How can a binder grip a surface where greasy side chains sit among charged groups and exposed backbone? Covering the nonpolar parts is favorable, but any polar group stripped of water needs a new partner. The target here is TusB from Candidatus Erwinia haradaeae, and the binder is an antibody Fv. Every complex is a computer model, and every binding outcome is a prediction drawn from such models.

Target: MLHTISRSPFYCDFPAILRLMSAGDDVLLLEDGVLSAIQGAETLKGLLNIMISLYILKEDLIARGLLIYISPQAQVISYDGFIELKIQHAQQISW

Starting design: VH: EVQLQQSGAELVKPGASVKLSCTASGFKYDDPQLHWVKQRPEKGLEWIGRIIIYFGLIKYDPKFQDKATITADTSSNTAYLQLSSLTSEDTAVYYCAGFYKSALGYWGQGTTLTVSS VL: DIQMTQSPASLSASVGETVTITCRASGNILYGLAWYQQKQGKSPQLLVYNTAVLADGVPSRFSGSGSGTQYSLKINSLQPEDFGSYYCQHSYEDLWTFGGGTKLEIK

The predicted pose of the binder on its target:
Amino acid sequence: MLHTISRSPFYCDFPAILRLMSAGDDVLLLEDGVLSAIQGAETLKGLLNIMISLYILKEDLIARGLLIYISPQAQVISYDGFIELKIQHAQQISW
Amino acid sequence: EVQLQQSGAELVKPGASVKLSCTASGFKYDDPQLHWVKQRPEKGLEWIGRIIIYFGLIKYDPKFQDKATITADTSSNTAYLQLSSLTSEDTAVYYCAGFYKSALGYWGQGTTLTVSS
Amino acid sequence: DIQMTQSPASLSASVGETVTITCRASGNILYGLAWYQQKQGKSPQLLVYNTAVLADGVPSRFSGSGSGTQYSLKINSLQPEDFGSYYCQHSYEDLWTFGGGTKLEIK
């Protein structure tokens, strides 16, 4: 299953979102959702404490000046990589 | 499909430096994160460090910080590992590996380095 | 720095047996553990990531488990192609450390 998170962790119930994820799911951070993957953040620890694969849209990092601050444990992908990731998943949830 | 092609075997003298290469293909839509791993005979795998090629973001294991220099050429999707002041302890196979799914999902064929007088 | 203690260092088993390899971390690694297989003269290959998730193409006879500081790789019904070396690895806080390895040999 693919989870997309586009809202800032300051404006959603992030722990509740994490509880609805399963091992092996893919998680994609978009727009303000990329703030969840800043190195050292508690939200990043929450994401890494579950057995998911983490992706971040490169364009949204660049637009926010965050590229050097995000965790290298996330896979940074282009817009074309985002399309390929969505095509690979029959079930998707947007948060 | 992702492929990692490493440079050929090296035989070098103690005290010299060497530069190993790893060229990534198939990372069309991703920003490659390449890792370097050392394996000496009868020893396990040792993580050296990694680079995110297009952004030049580098991390080293502290024990390799004064031995290894990681660089990249973004136009060719190539990462380099330079090893300085070579000793017999540097004799090993050196792998490059690609980050995927929170792990090292892609591996090059390895480059054998022999440091001999 | 988090250290990984992998055991056993070597293991002999027959085809059809079930074996378990363990890794202990010196601190909590939050499921950030992978397992690799390396056959003689070959590069390592990813078997398991995030503790329990099988990499693509890995047979279901492999399974990973664990939490906190204790992790295991189980191989049910060993096949001839399963003999080789196995390594655990953690990536907690962007420092990657491998376990010492386990050589799995045919009995």

Binder residues are marked HC (heavy chain) or LC (light chain), and unmarked residues belong to TusB. Numbering runs sequentially along each chain. Each mutant is built on, and compared with, the best design so far, called the working design.

Problem: How would you describe the impact of HC p.Lys101Leu on binding?

Solution: Strongly negative, most likely. HC Lys101, in CDR-H3, forms a salt bridge with Asp26. The mutant cannot be placed reliably on TusB, plausibly because leucine offers that carboxylate neither charge nor hydrogen bonds.

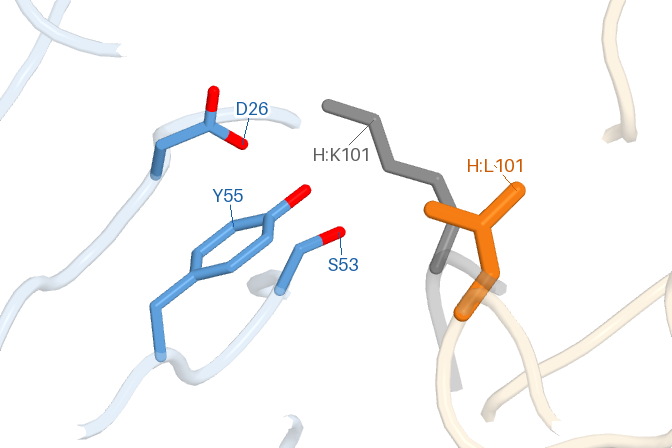
HC p.Lys101Leu near Asp26, Ser53 and Tyr55, with the old side chain gray, the new one orange and target residues blue. In every panel, a dashed line is a polar contact in that particular model; the text counts only contacts that most of the models share.

Problem: Suppose HC p.Ile52Arg is introduced. What happens to binding?

Solution: Predicted binding increases. In CDR-H2, isoleucine rests against Pro72, whereas arginine hydrogen-bonds to the backbone of Ser71 and Ala74. Its long reach and donor groups probably suit this loop's carbonyls. LC Trp96 also gains contact with Pro72 and Gln73. This becomes the working design.

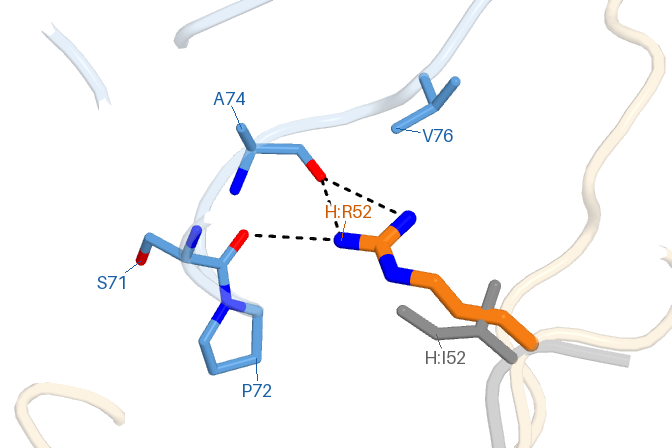
HC p.Ile52Arg beside Ser71, Pro72 and Ala74.

Problem: Is the mutant with HC p.Arg52Trp and LC p.Tyr31Asn predicted to be the better binder?

Solution: No, it is predicted to be comparable. HC Trp52 trades the backbone hydrogen bonds for packing against Ile70 and Val76. In CDR-L1, LC Asn31 hydrogen-bonds to Asn49, which tyrosine only leans on. The effects may be small or may cancel, and neither substitution is kept.

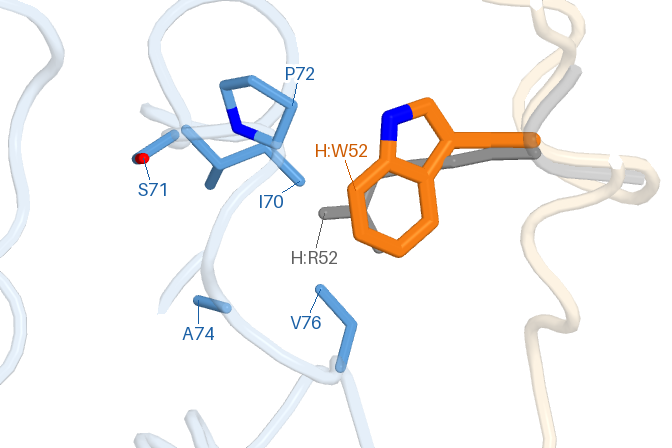
HC p.Arg52Trp among Ile70, Ser71, Ala74 and Val76.

Problem: Does combining LC p.Tyr31Trp and LC p.Tyr92Phe damage the interface?

Solution: Yes, binding likely suffers badly. LC Trp31 lies against Leu48 and Gln73 instead of Asn49 and Met51, and CDR-L3's LC Phe92 loses the tyrosine's faint contact with Lys45 and Gln73. HC Arg50 and LC Trp96 both leave Pro72. The bulky indole may shift the fit, though the substitutions cannot be judged separately.

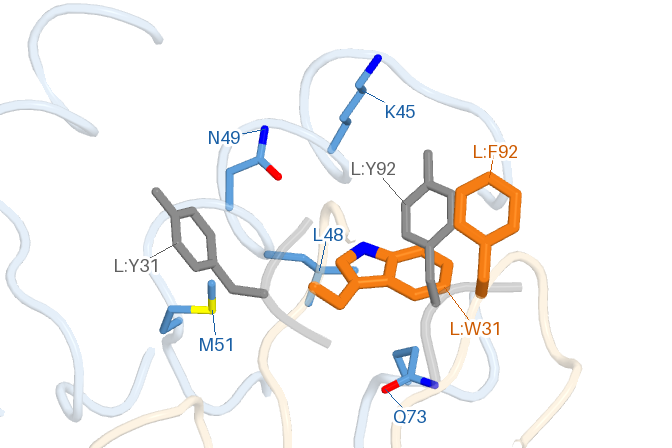
LC p.Tyr31Trp and LC p.Tyr92Phe near Lys45, Leu48, Asn49, Met51 and Gln73.

Problem: Does a mutant with LC p.Asp94His and LC p.Trp96Asn bind better or worse?

Solution: Worse; predicted binding drops. LC Asp94 only grazes Gln39 and Pro72, but LC Trp96 covers Pro72 and Gln73. Neither replacement holds a lasting contact. Aromatic rings pair well with proline, so losing the tryptophan is the likelier cause.

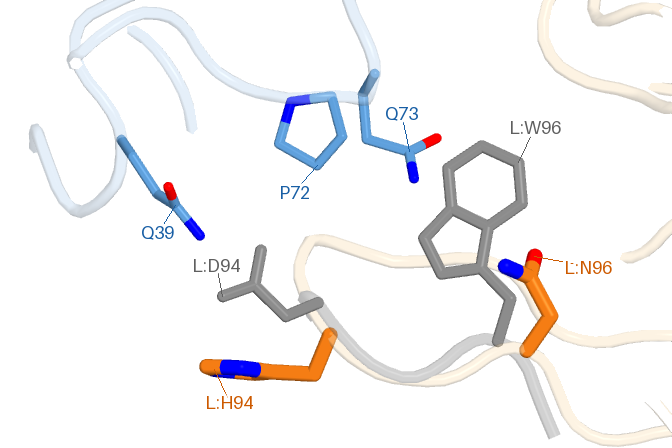
LC p.Trp96Asn and LC p.Asp94His near Gln39, Pro72 and Gln73.

Problem: What impact does HC p.Asp30Asn have on binding?

Solution: A negligible one, most likely. This CDR-H1 residue loses its salt bridge to Lys58 but still touches Ser78. Ion pairs open to water often contribute little, which may apply here. The working design stands.

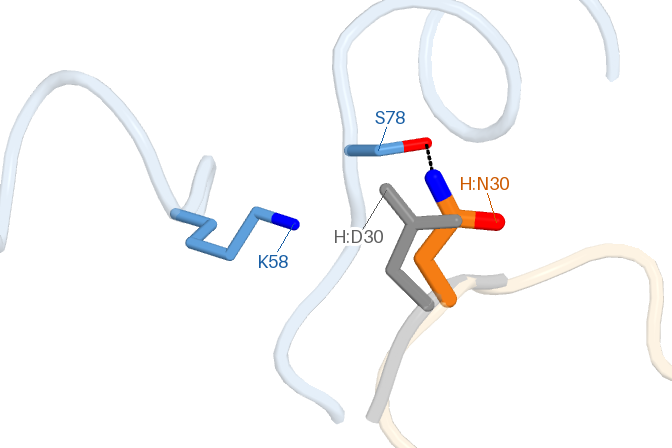
HC p.Asp30Asn beside Lys58 and Ser78.

Problem: What happens to binding with HC p.Arg52Tyr, LC p.Tyr49Phe, LC p.Glu93Asn and LC p.Trp96Asp together?

Solution: Predicted binding decreases sharply, and no dependable complex emerges. Framework residue LC Tyr49 merely brushes Ser53, as LC Glu93 does Pro72. Removing both the HC Arg52 hydrogen bonds and the LC Trp96 ring probably matters more, since both hold the loop around Pro72.

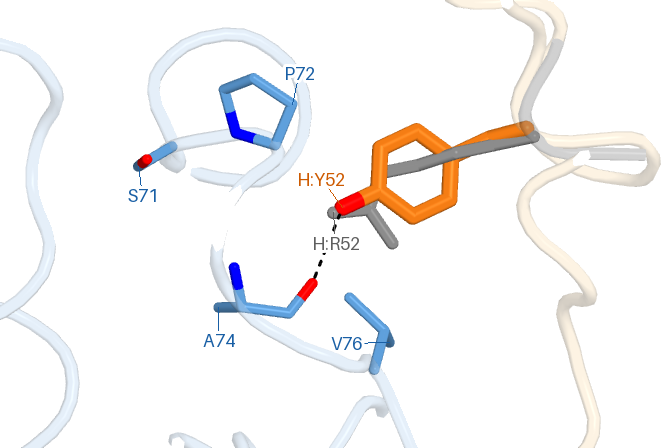
HC p.Arg52Tyr near Ser71, Pro72, Ala74 and Val76.

Problem: Is the mutant with HC p.Lys101Tyr and LC p.Asp94Tyr predicted to bind better?

Solution: No, it is predicted to be far worse, with an uncertain binding position. HC Lys101 pairs with Asp26 and contacts Ser53 and Gln75, while LC Asp94 is marginal. Together with the leucine result, this suggests that Asp26 needs a positive partner.

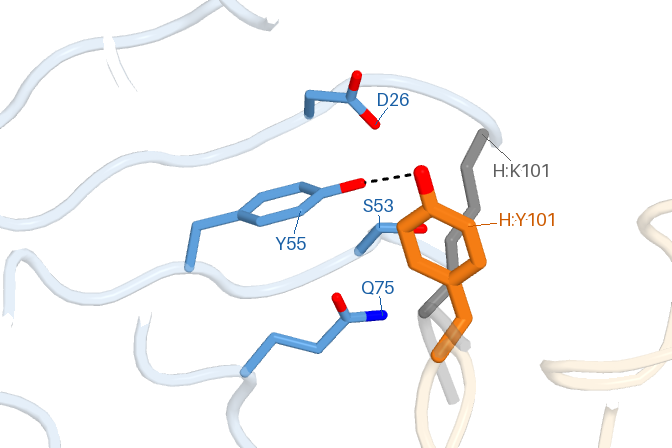
HC p.Lys101Tyr near Asp26, Ser53, Tyr55 and Gln75.

Problem: Does LC p.Tyr31Asn on its own damage the interface?

Solution: No, it likely benefits binding. The small amide hydrogen-bonds to both the backbone and side chain of Asn49 while staying against Met51, apparently a better match than a ring. This also implies that HC Trp52 offset the gain when the two were paired. LC Asn31 joins the working design.

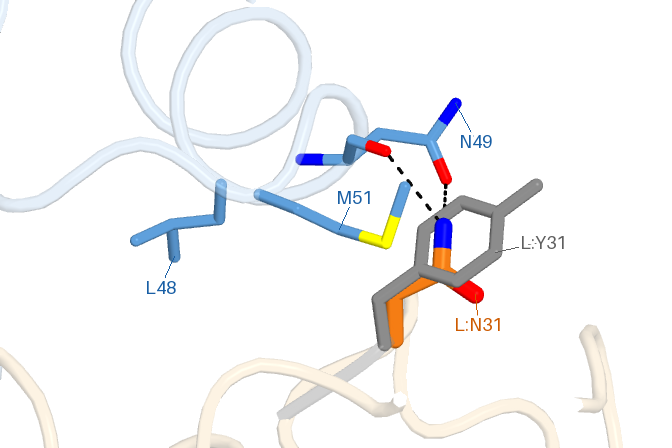
LC p.Tyr31Asn beside Leu48, Asn49 and Met51.

Problem: Does the HC p.Asp31Asn mutant bind better or worse?

Solution: Neither; predicted binding is about the same. The aspartate skims Gln75 and Val76, and the asparagine is similarly loose near Lys58 and Val76 to Ser78. HC Ser102 gains a hydrogen bond to the backbone of TusB Ile52, without evident benefit. The substitution is set aside.

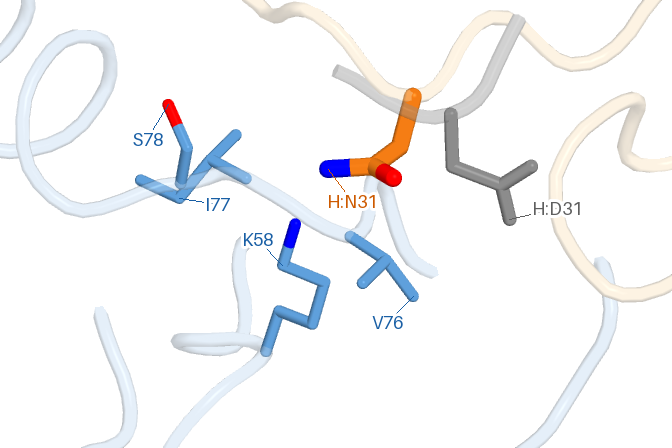
HC p.Asp31Asn near Lys58, Val76, Ile77 and Ser78.

Problem: How would you describe the joint impact of LC p.Leu30Tyr and LC p.Val53Ile on binding?

Solution: Positive, most likely. LC Tyr30 keeps the leucine's contact with Lys45 and extends along the helix to Asn49. In CDR-L2, LC Ile53 adds Ala23 to the valine's contact with Gly24. Both larger side chains cover more surface, so either could be responsible. Both are carried forward.

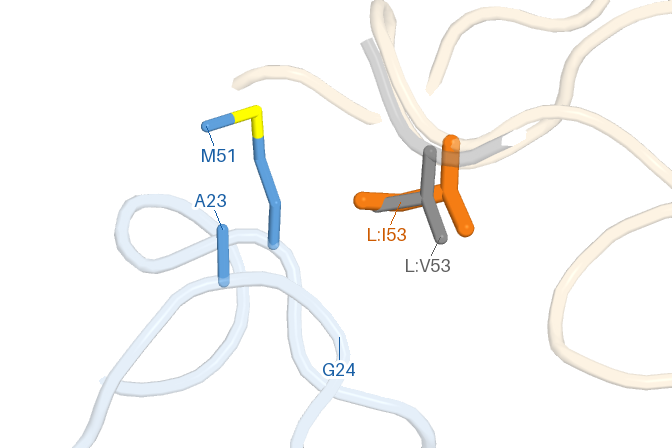
LC p.Val53Ile near Ala23, Gly24 and Met51.

Problem: Suppose HC p.Ser102Ile, LC p.Tyr30Arg, LC p.Asn50Phe and LC p.Ala52Ile are introduced. What happens to binding?

Solution: Predicted binding falls steeply. HC Ile102 and LC Ile52 firm up faint contacts with Gln73 and Met51, respectively. However, LC Arg30 gives up the tyrosine's packing and may be repelled by Lys45. LC Phe50 lies along Met51 to Ser53 but cannot keep the asparagine's hydrogen bond to the TusB Ile52 backbone. These losses plausibly outweigh the added packing.

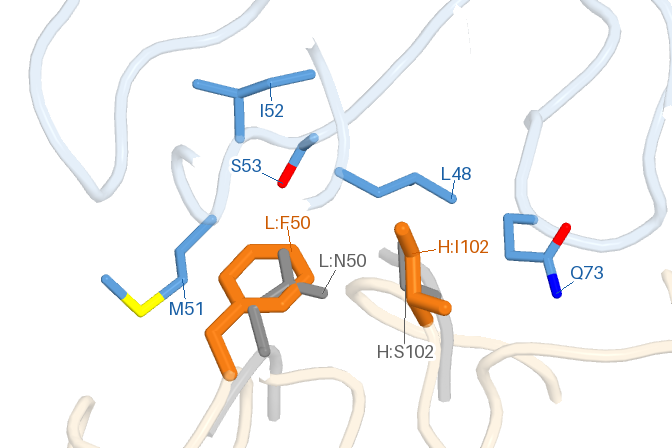
LC p.Asn50Phe and HC p.Ser102Ile near Met51, Ile52, Ser53 and Gln73.

Problem: Is the mutant with HC p.Tyr29Phe, HC p.Leu57Glu, HC p.Ser102Gly and LC p.Trp96Phe predicted to be the better binder?

Solution: No, it is predicted to be comparable. HC Phe29 stays against Gly81 and Glu84 and adds Ile77 and Leu85. HC Glu57 largely abandons the leucine's contacts with Leu67 and Ile68, while HC Gly102, like the serine, only grazes Gln73. LC Phe96 still covers Pro72, suggesting that a smaller ring can serve. Gains and losses may balance, and nothing is kept.

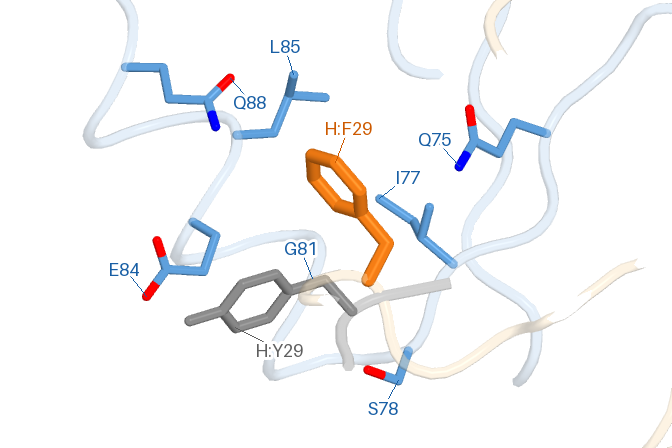
HC p.Tyr29Phe among Ile77, Ser78, Gly81, Glu84 and Leu85.

Problem: Does combining HC p.Phe55Asn, LC p.Asn31Ser, LC p.Asn50Gly and LC p.Ile53Lys damage the interface?

Solution: Yes, binding likely suffers severely, and the modelled complex is unreliable. The mutant removes the HC Phe55 ring from Lys58, Leu67 and Val76, the amides bonded to Asn49 and TusB Ile52, and the isoleucine against Ala23 and Gly24. No single loss can be blamed.

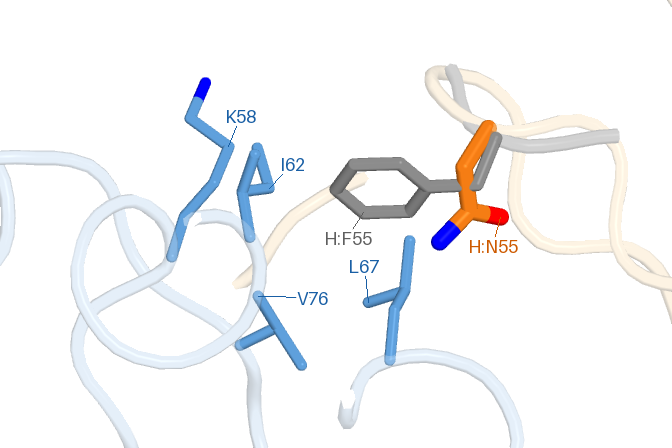
HC p.Phe55Asn, overlaid on the working design's pose, near Lys58, Leu67 and Val76.

Problem: Does a mutant with HC p.Asp31Asn, HC p.Ser102Gly, LC p.Gly32Ala and LC p.Ala52Ile bind better or worse?

Solution: Better; predicted binding improves. In this working design, HC Asp31 has a salt bridge to Lys58 and a backbone bond to Val76, which HC Asn31 exchanges for a backbone bond to Gln75. HC Gly102 bonds through its backbone to Gln73, and LC Ile52 meets Met51 more fully than alanine does. LC Ala32, like the glycine, scarcely reaches Gln73. HC Tyr29 also gains Tyr55, Gln75 and Ile77. A closer overall fit may explain the gain, but no one substitution can be credited. All four are kept.

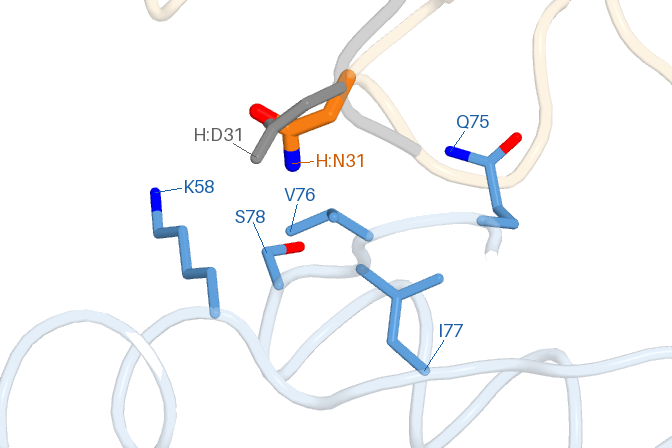
HC p.Asp31Asn near Lys58, Gln75 and Val76.

This last mutant is the best overall, predicted to bind far better than the starting design. It carries the new residues HC Asn31, HC Arg52, HC Gly102, LC Tyr30, LC Asn31, LC Ala32, LC Ile52 and LC Ile53.

Final design: VH: EVQLQQSGAELVKPGASVKLSCTASGFKYDNPQLHWVKQRPEKGLEWIGRIRIYFGLIKYDPKFQDKATITADTSSNTAYLQLSSLTSEDTAVYYCAGFYKGALGYWGQGTTLTVSS VL: DIQMTQSPASLSASVGETVTITCRASGNIYNALAWYQQKQGKSPQLLVYNTIILADGVPSRFSGSGSGTQYSLKINSLQPEDFGSYYCQHSYEDLWTFGGGTKLEIK

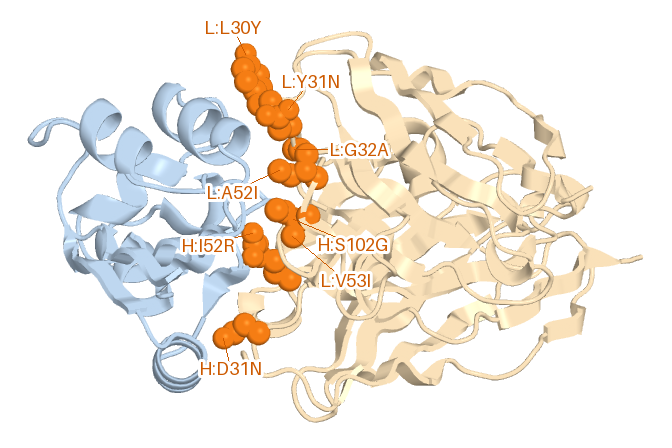
The final complex, with TusB pale blue, the binder pale orange and side chains that differ from the start as orange spheres.

What does TusB want from a binder? Most clearly, the predictions favor a positive charge at HC 101 for Asp26, a long hydrogen-bond donor at HC 52 for the Ser71 and Ala74 backbone, and a small amide at LC 31 for Asn49.

On evidence from combined substitutions, they also favor aromatic rings at LC 96 over Pro72, at HC 55 against Leu67 and Val76, at HC 29 near Gly81, and at LC 30 along Lys45 and Asn49. Around Met51 and Gly24, they favor keeping LC Asn50, with isoleucines at LC 52 and LC 53. The negative charges at HC 30 and HC 31 appear dispensable.

The changes to avoid, by these predictions, are an uncharged residue at HC 101, probably a small polar residue at LC 96, and extra bulk that displaces a hydrogen bond to the target's backbone.